Q: The target is 50S ribosomal protein L14e from Peptoniphilus: MEKTTRLTLGQIVKATRGRDEGKVFVIKEIVDDKMVKIVDGKTRKLEKPKLKKVSHLIISKEKIDLEEVTSDKNLRQRLKETEVFRG

The starting design is a 92-residue minibinder: PSYLEQFLSYFSPEDQREIREGIERTKREDPDFDADRFLKHLVEIAKNLGPETFRRIGDIFSRTLAVMFGEEVANRLGGSIIEALIQVARAQ

This is the structural model for those sequences.
């Protein structure tokens, strides 16, 4: 358990670089303090999370409880309900 | 002017130097880091949420500010950073 890191599984993020720029995801896996794997249930499905640099993400404290995510469809619905990246 | 130049215009020369130093430290660790692009997205978020909402939940982005500017700058100037983002968003 990391006592000094602010990264938490399920945090909602927005990509600022690459093909994913402007799109919203959730952190599914934390590789280290600089690298994570993200999913959105659409272009980055739960079975194939994408490796991204933390420095290429806007990271919010808003979280989805990953234990409650049952499918790519369920994840997409939960992301639509978030406030922080939707106008 | 760039998003970075617009953003910095709301700060004193001393604070501008501290902000630039924080960005340079982040860029040394990740040469692909683009502060202007990060600011563009933050400004868009502030614009979409509106000033009252963005100000109310601005601390939700504290991790991002720490990544972008370094923890010391983000902690000292976080409130001023939020207000500057609001002002840049209004000027759009």
């Amino acid at each position: 358990m990391e006592k000094t890191t602010r990264l938490t599984l399920g945090q909602i993020v927005k990509a600022t670089r690459g093909r994913d720029e402007g799109k919203v995801f959730v952190i599914k896996e934390i590789v280290d303090d600089k690298m994570v794997k993200i999913v959105d249930g659409k272009t980055r499905k739960l079975e194939k999370p994408k490796l991204k640099k933390v420095s290429h993400l806007i990271i919010s404290k808003e979280k989805i409880d990953l234990e409650e995510v049952t499918s790519d469809k369920n994840l997409r619905q939960r992301l639509k309900e978030t406030e922080v990246f939707r106008g | 002017p760039s998003y970075l130049e617009q953003f910095l215009s709301y700060f004193s020369p001393e604070d501008q130097r501290e902000i630039r130093e924080g960005i340079e430290r982040t860029k040394r660790e990740d040469p692909d880091f683009d502060a202007d692009r990060f600011l563009k997205h933050l400004v868009e978020i502030a614009k979409n949420l509106g000033p009252e909402t963005f100000r109310r939940i601005g601390d939700i982005f504290s991790r991002t500010l720490a990544v972008m500017f370094g923890e010391e700058v983000a902690n000292r100037l976080g409130g001023s950073i939020i207000e500057a983002l609001i002002q840049v968003a209004r000027a759009q």

Where do they meet?

A: Binder helices 3 and 4 cover a hydrophobic patch formed by target I58, V84 and F85, while the loop before helix 3 meets target R17, K53 and S55. All structures and binding outcomes here are predicted, not measured.

Q: What does the binder mutation D34A do?

A: Predicted binding is far weaker. Loop residue D34 only grazes target R17, yet the variant cannot be placed reliably on the target. The contacts don't explain this; aspartate may help shape the loop.

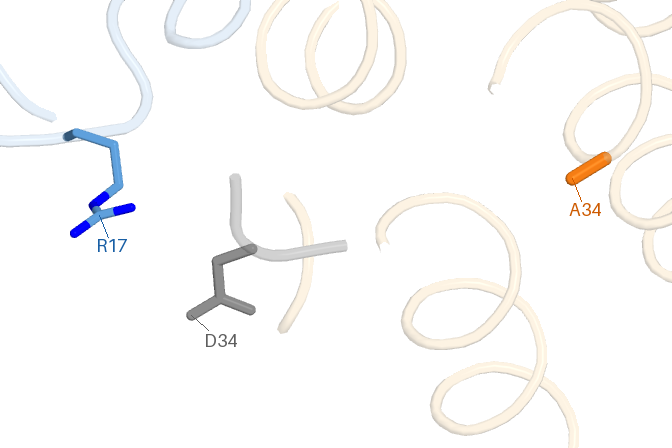
D34A overlaid on the earlier pose near target R17, with the old side chain gray, the new one orange and target residues blue. In every panel, a dashed line is a polar contact in that particular model; the text goes by what most predictions agree on, which may be fewer bonds.

Q: And I60Q, in helix 4?

A: It is predicted to be helpful, and this variant becomes the incumbent, the design that later mutations build on. Isoleucine rests against target S60, K61, E62 and V84. Glutamine keeps the backbone pairing with K61 and adds hydrogen bonds to the K61 and E62 backbone, which probably outweigh a lost bond from binder S62 to target K61.

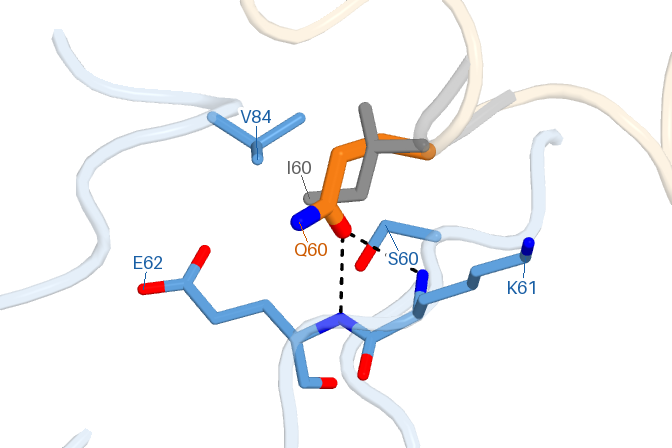
I60Q with target S60, K61, E62 and V84.

Q: What about H41I, in helix 3?

A: It is predicted to be harmful. Histidine touches target T16 and hydrogen-bonds to target E21. Isoleucine reaches target T16 and I58 but cannot form that bond, the likely cost.

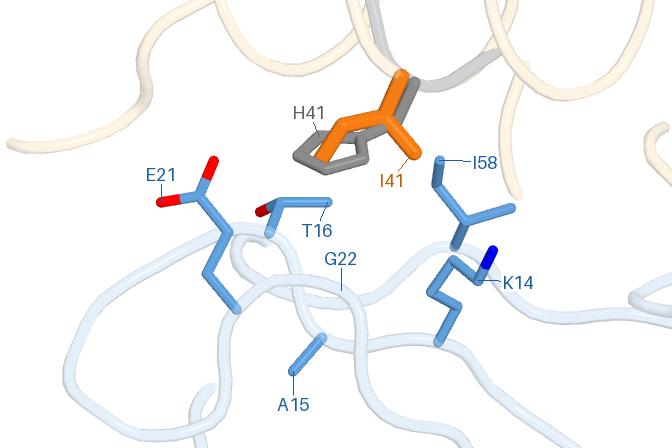
H41I with target T16, E21 and I58.

Q: How does L42R fare?

A: Predicted binding is much weaker, with no dependable placement. Leucine in helix 3 lies against target I58, where a long, charged side chain is presumably hard to bury.

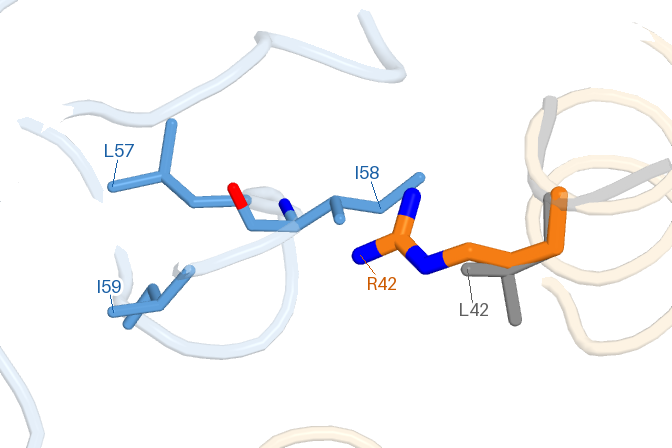
L42R overlaid on the earlier pose, with target L57, I58 and I59.

Q: And E29T+D30V?

A: The pair is predicted to be very harmful, leaving the binder's position uncertain. E29 in helix 2 only skims target K34, whereas loop residue D30 forms a salt bridge with target K53 and hydrogen-bonds to S55 and H56. Losing D30 looks costlier, but the mutations aren't separated.

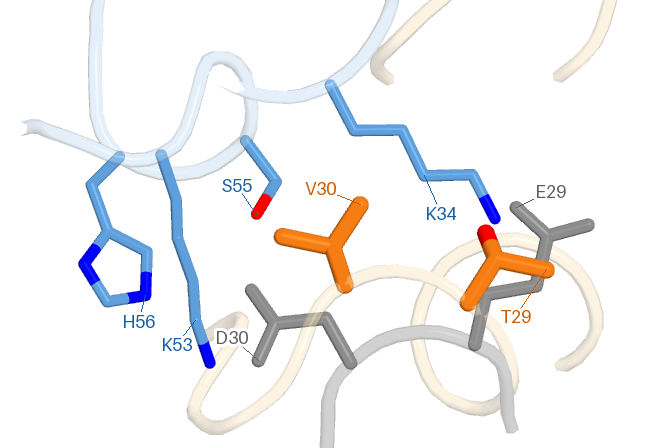
E29T+D30V overlaid on the earlier pose, with target K34, K53, S55 and H56.

Q: What happens with L42V?

A: It is predicted to be harmless, but isn't kept. Valine still meets target I58, although binder F38 loses contact with target S55 and H56. A smaller hydrophobic residue seems sufficient here.

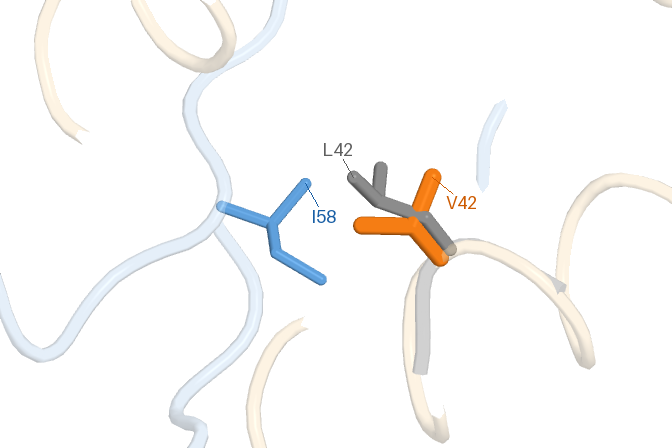
L42V with target I58.

Q: And D34E+H41I?

A: Predicted binding is weaker. Glutamate, like aspartate, hardly reaches target R17, and isoleucine again forfeits the bond to target E21. H41I fares similarly alone, so it could account for the result.

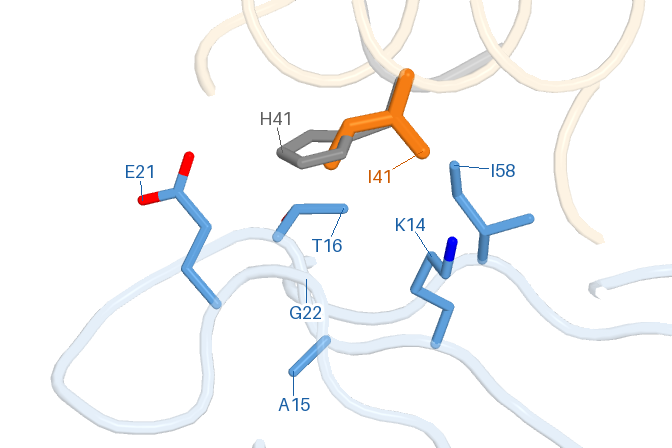
H41I with target K14, T16, E21 and I58.

Q: What does H41T do?

A: It is predicted to be harmful. Threonine touches target K14, T16 and I58 but, though polar, appears too short to bond with E21. Binder I45 and L49 also lose their respective contacts with target I58 and R86.

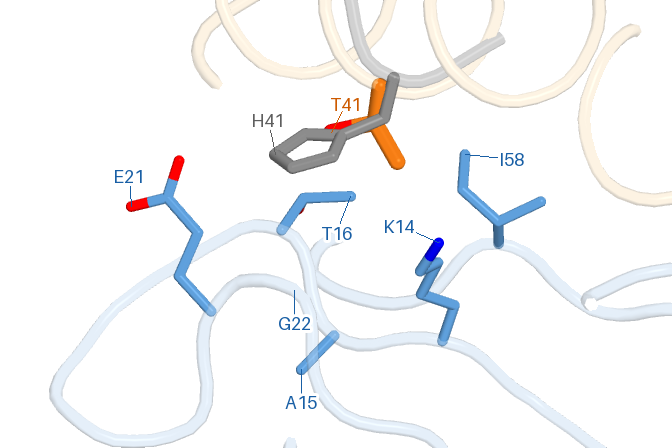
H41T with target K14, T16, E21 and I58.

Q: How about R63I+A66K, in helix 4?

A: Predicted binding is stronger, and both join I60Q in the incumbent. Isoleucine gives up arginine's hydrogen bonds to the backbone of target T5 and D33 but stays against T5 and I59. Position 66 trades contact with target T5 for a glancing approach to R6. Elsewhere, binder H41 reaches target I58, and binder S62 regains its bond to target K61. The helices may sit better, though neither mutation can be credited alone.

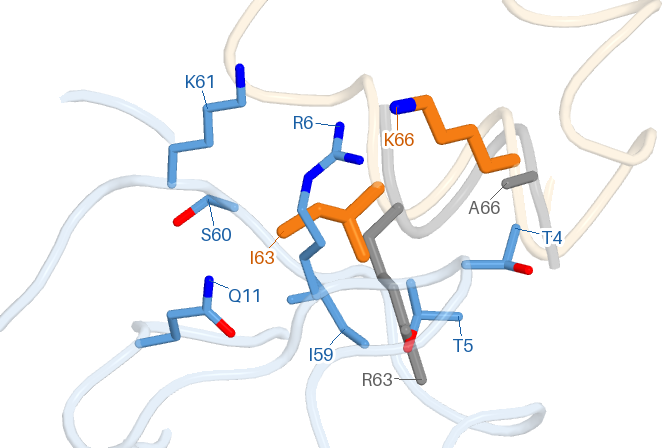
R63I+A66K with target T5, R6, I59 and K61.

Q: And T64I?

A: It is predicted to be very harmful. Both side chains touch target I58 from helix 4, but only threonine hydrogen-bonds to the backbone of target I59. Removing its hydroxyl probably leaves that backbone group covered and unpaired.

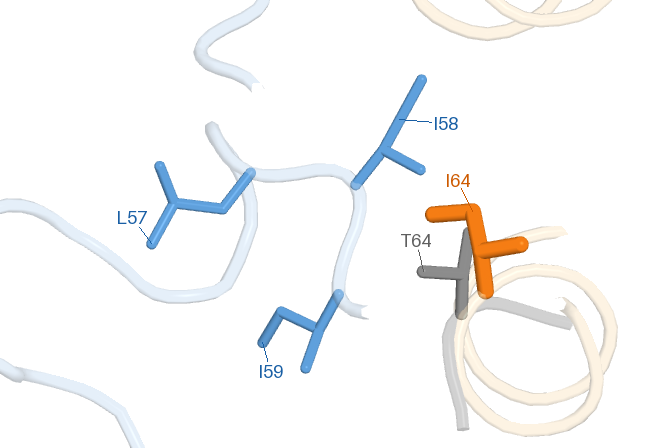
T64I with target L57, I58 and I59.

Q: What about I45M?

A: Predicted binding is weaker. Isoleucine in helix 3 spans target I58 and F85, while methionine touches only F85. The branched shape seems to fit this patch better, and new polar contacts from binder E29 and D30 don't compensate.

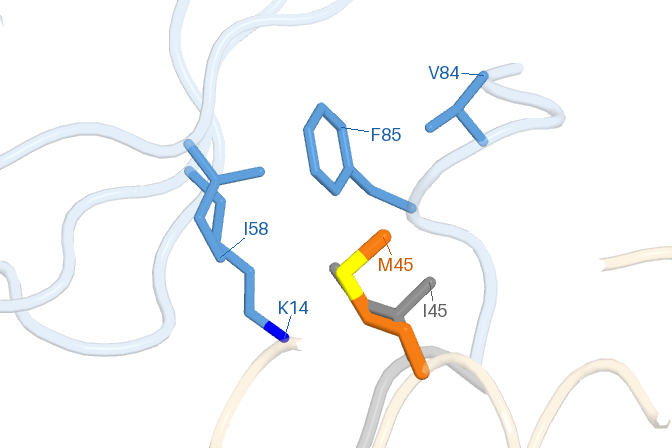
I45M with target I58 and F85.

Q: How does H41T fare on the current incumbent?

A: It is again predicted to be harmful. Threonine picks up target K14 but loses the bond to E21, and binder I45 slips off target I58, just as in the earlier background.

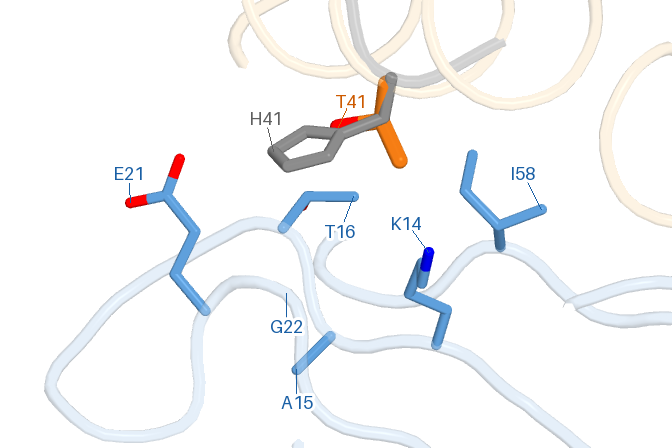
H41T with target K14, T16, E21 and I58.

Q: And H41Q?

A: Predicted binding is weaker. Glutamine stays against target T16 and I58 but hydrogen-bonds to K14 instead of E21. Every replacement so far loses E21, suggesting that this particular partner matters.

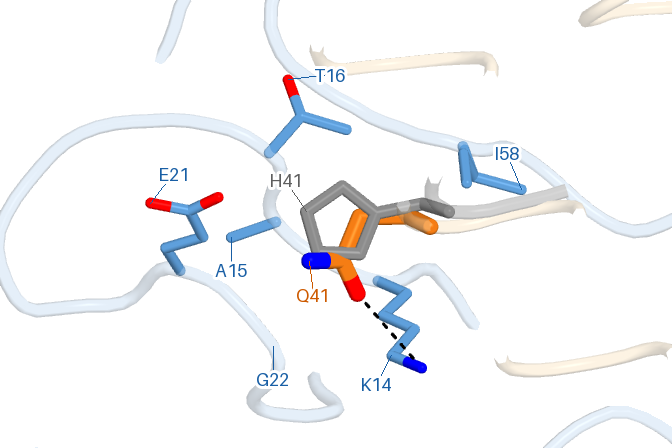
H41Q with target K14, T16, E21 and I58.

Q: What does T64Y do?

A: Predicted binding is far weaker. Tyrosine touches target I58, but its distant hydroxyl doesn't replace threonine's bond to the I59 backbone. Binder Q60 also loses bonds to the backbone of target K61 and E62, so the ring may be displacing helix 4.

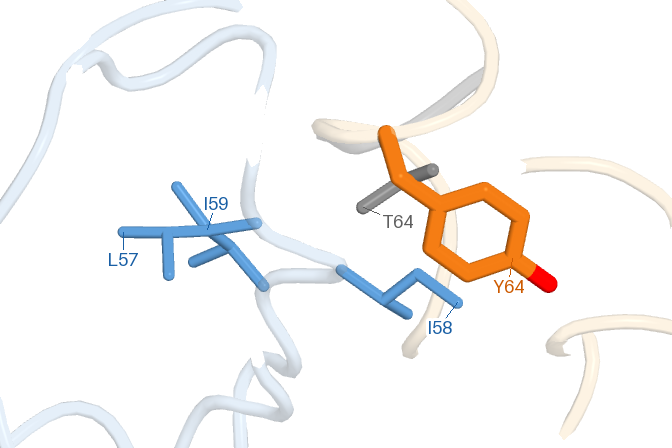
T64Y with target L57, I58 and I59.

Q: And D32R, in the loop?

A: It is predicted to be harmless, and the incumbent stands. The salt bridge to target K53 goes and a positive charge approaches target R17, but the backbone hydrogen bond to R17 survives. New contacts, including arginine against target H56, may offset the loss.

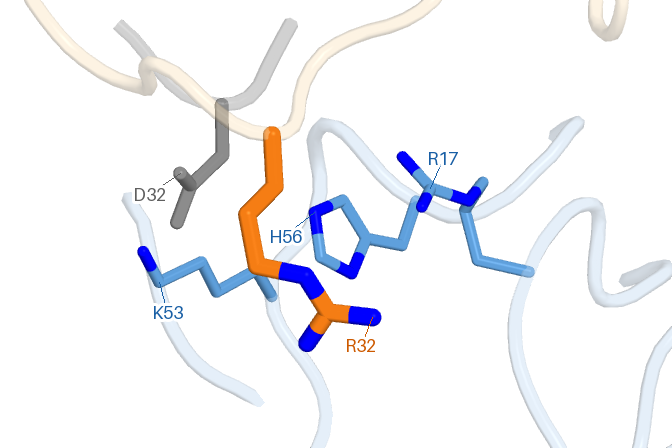
D32R with target R17, K53 and H56.

Q: What about F38Q, in helix 3?

A: It is predicted to be helpful and enters the incumbent. Phenylalanine lies across target T16 and S55 through I58. Glutamine hydrogen-bonds to T16 and the backbone of S55 and L57, apparently satisfying polar groups that the ring only covers. Among other shifts, binder E29 gains a salt bridge with target K34, while binder S62 loses its bond to target K61.

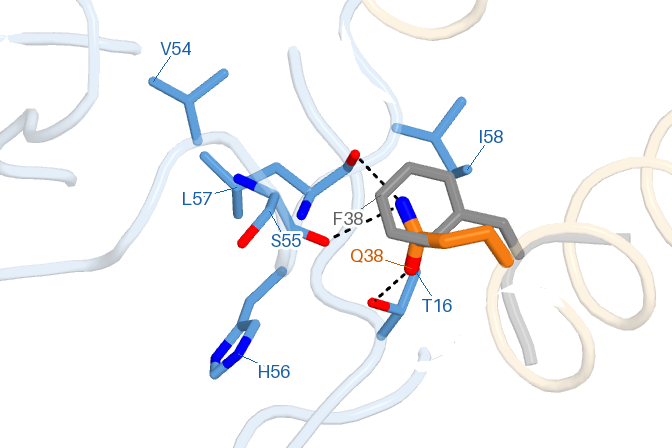
F38Q with target T16, S55, H56, L57 and I58.

Q: How does D34S fare?

A: Predicted binding is about the same, so D34 stays. Either residue only brushes target R17. Given the result with alanine, a small polar side chain may support the loop, though the contacts don't show it.

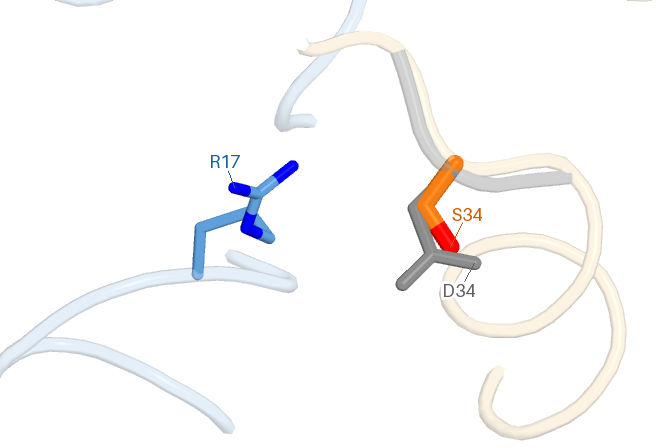
D34S with target R17.

Q: And R37N?

A: It is predicted to be harmless, but isn't adopted. Arginine in helix 3 forms a salt bridge with target E21 while sitting near the like charge of target R17. Asparagine drops both and hydrogen-bonds to the target T16 backbone, plausibly an even trade.

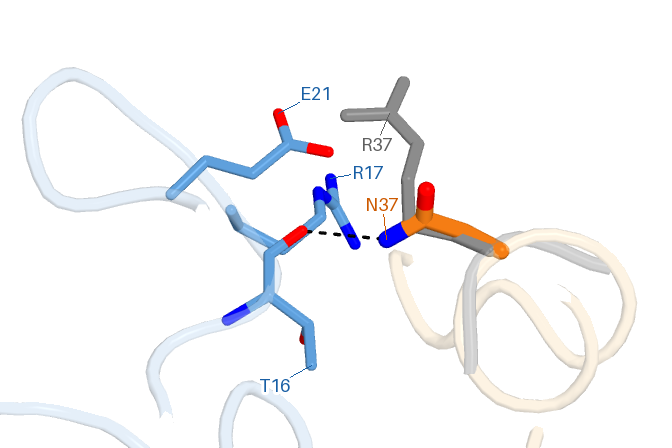
R37N with target T16, R17 and E21.

Q: Which design comes out best overall?

A: The one carrying F38Q+I60Q+R63I+A66K, with a confidently modelled interface and far stronger predicted binding than the start: PSYLEQFLSYFSPEDQREIREGIERTKREDPDFDADRQLKHLVEIAKNLGPETFRRIGDQFSITLKVMFGEEVANRLGGSIIEALIQVARAQ

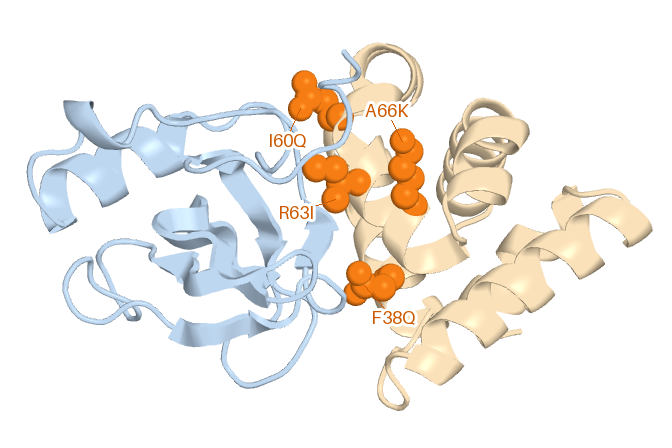
The final complex, with the target pale blue, the binder pale orange and side chains that differ from the start as orange spheres.

Q: What does this target want from a binder?

A: The predictions favor hydrophobic cover for target I58, V84 and F85, supplied by binder L42, I45 and F61, though F61 is never varied. Around that patch they favor well-placed hydrogen bonds: glutamines at binder 38 and 60 and threonine at 64 to reach the target's backbone, and histidine at 41 for target E21. Binder I63 and K66 are favored as a pair, and D30 is probably worth keeping opposite target K53.

Binder positions 32 and 37 each tolerate losing a salt bridge, 34 accepts serine, and 42 accepts valine. The predictions argue against methionine at 45 or swapping H41 for isoleucine, threonine or glutamine, and most strongly against arginine at 42, isoleucine or tyrosine at 64, alanine at 34, and E29T+D30V.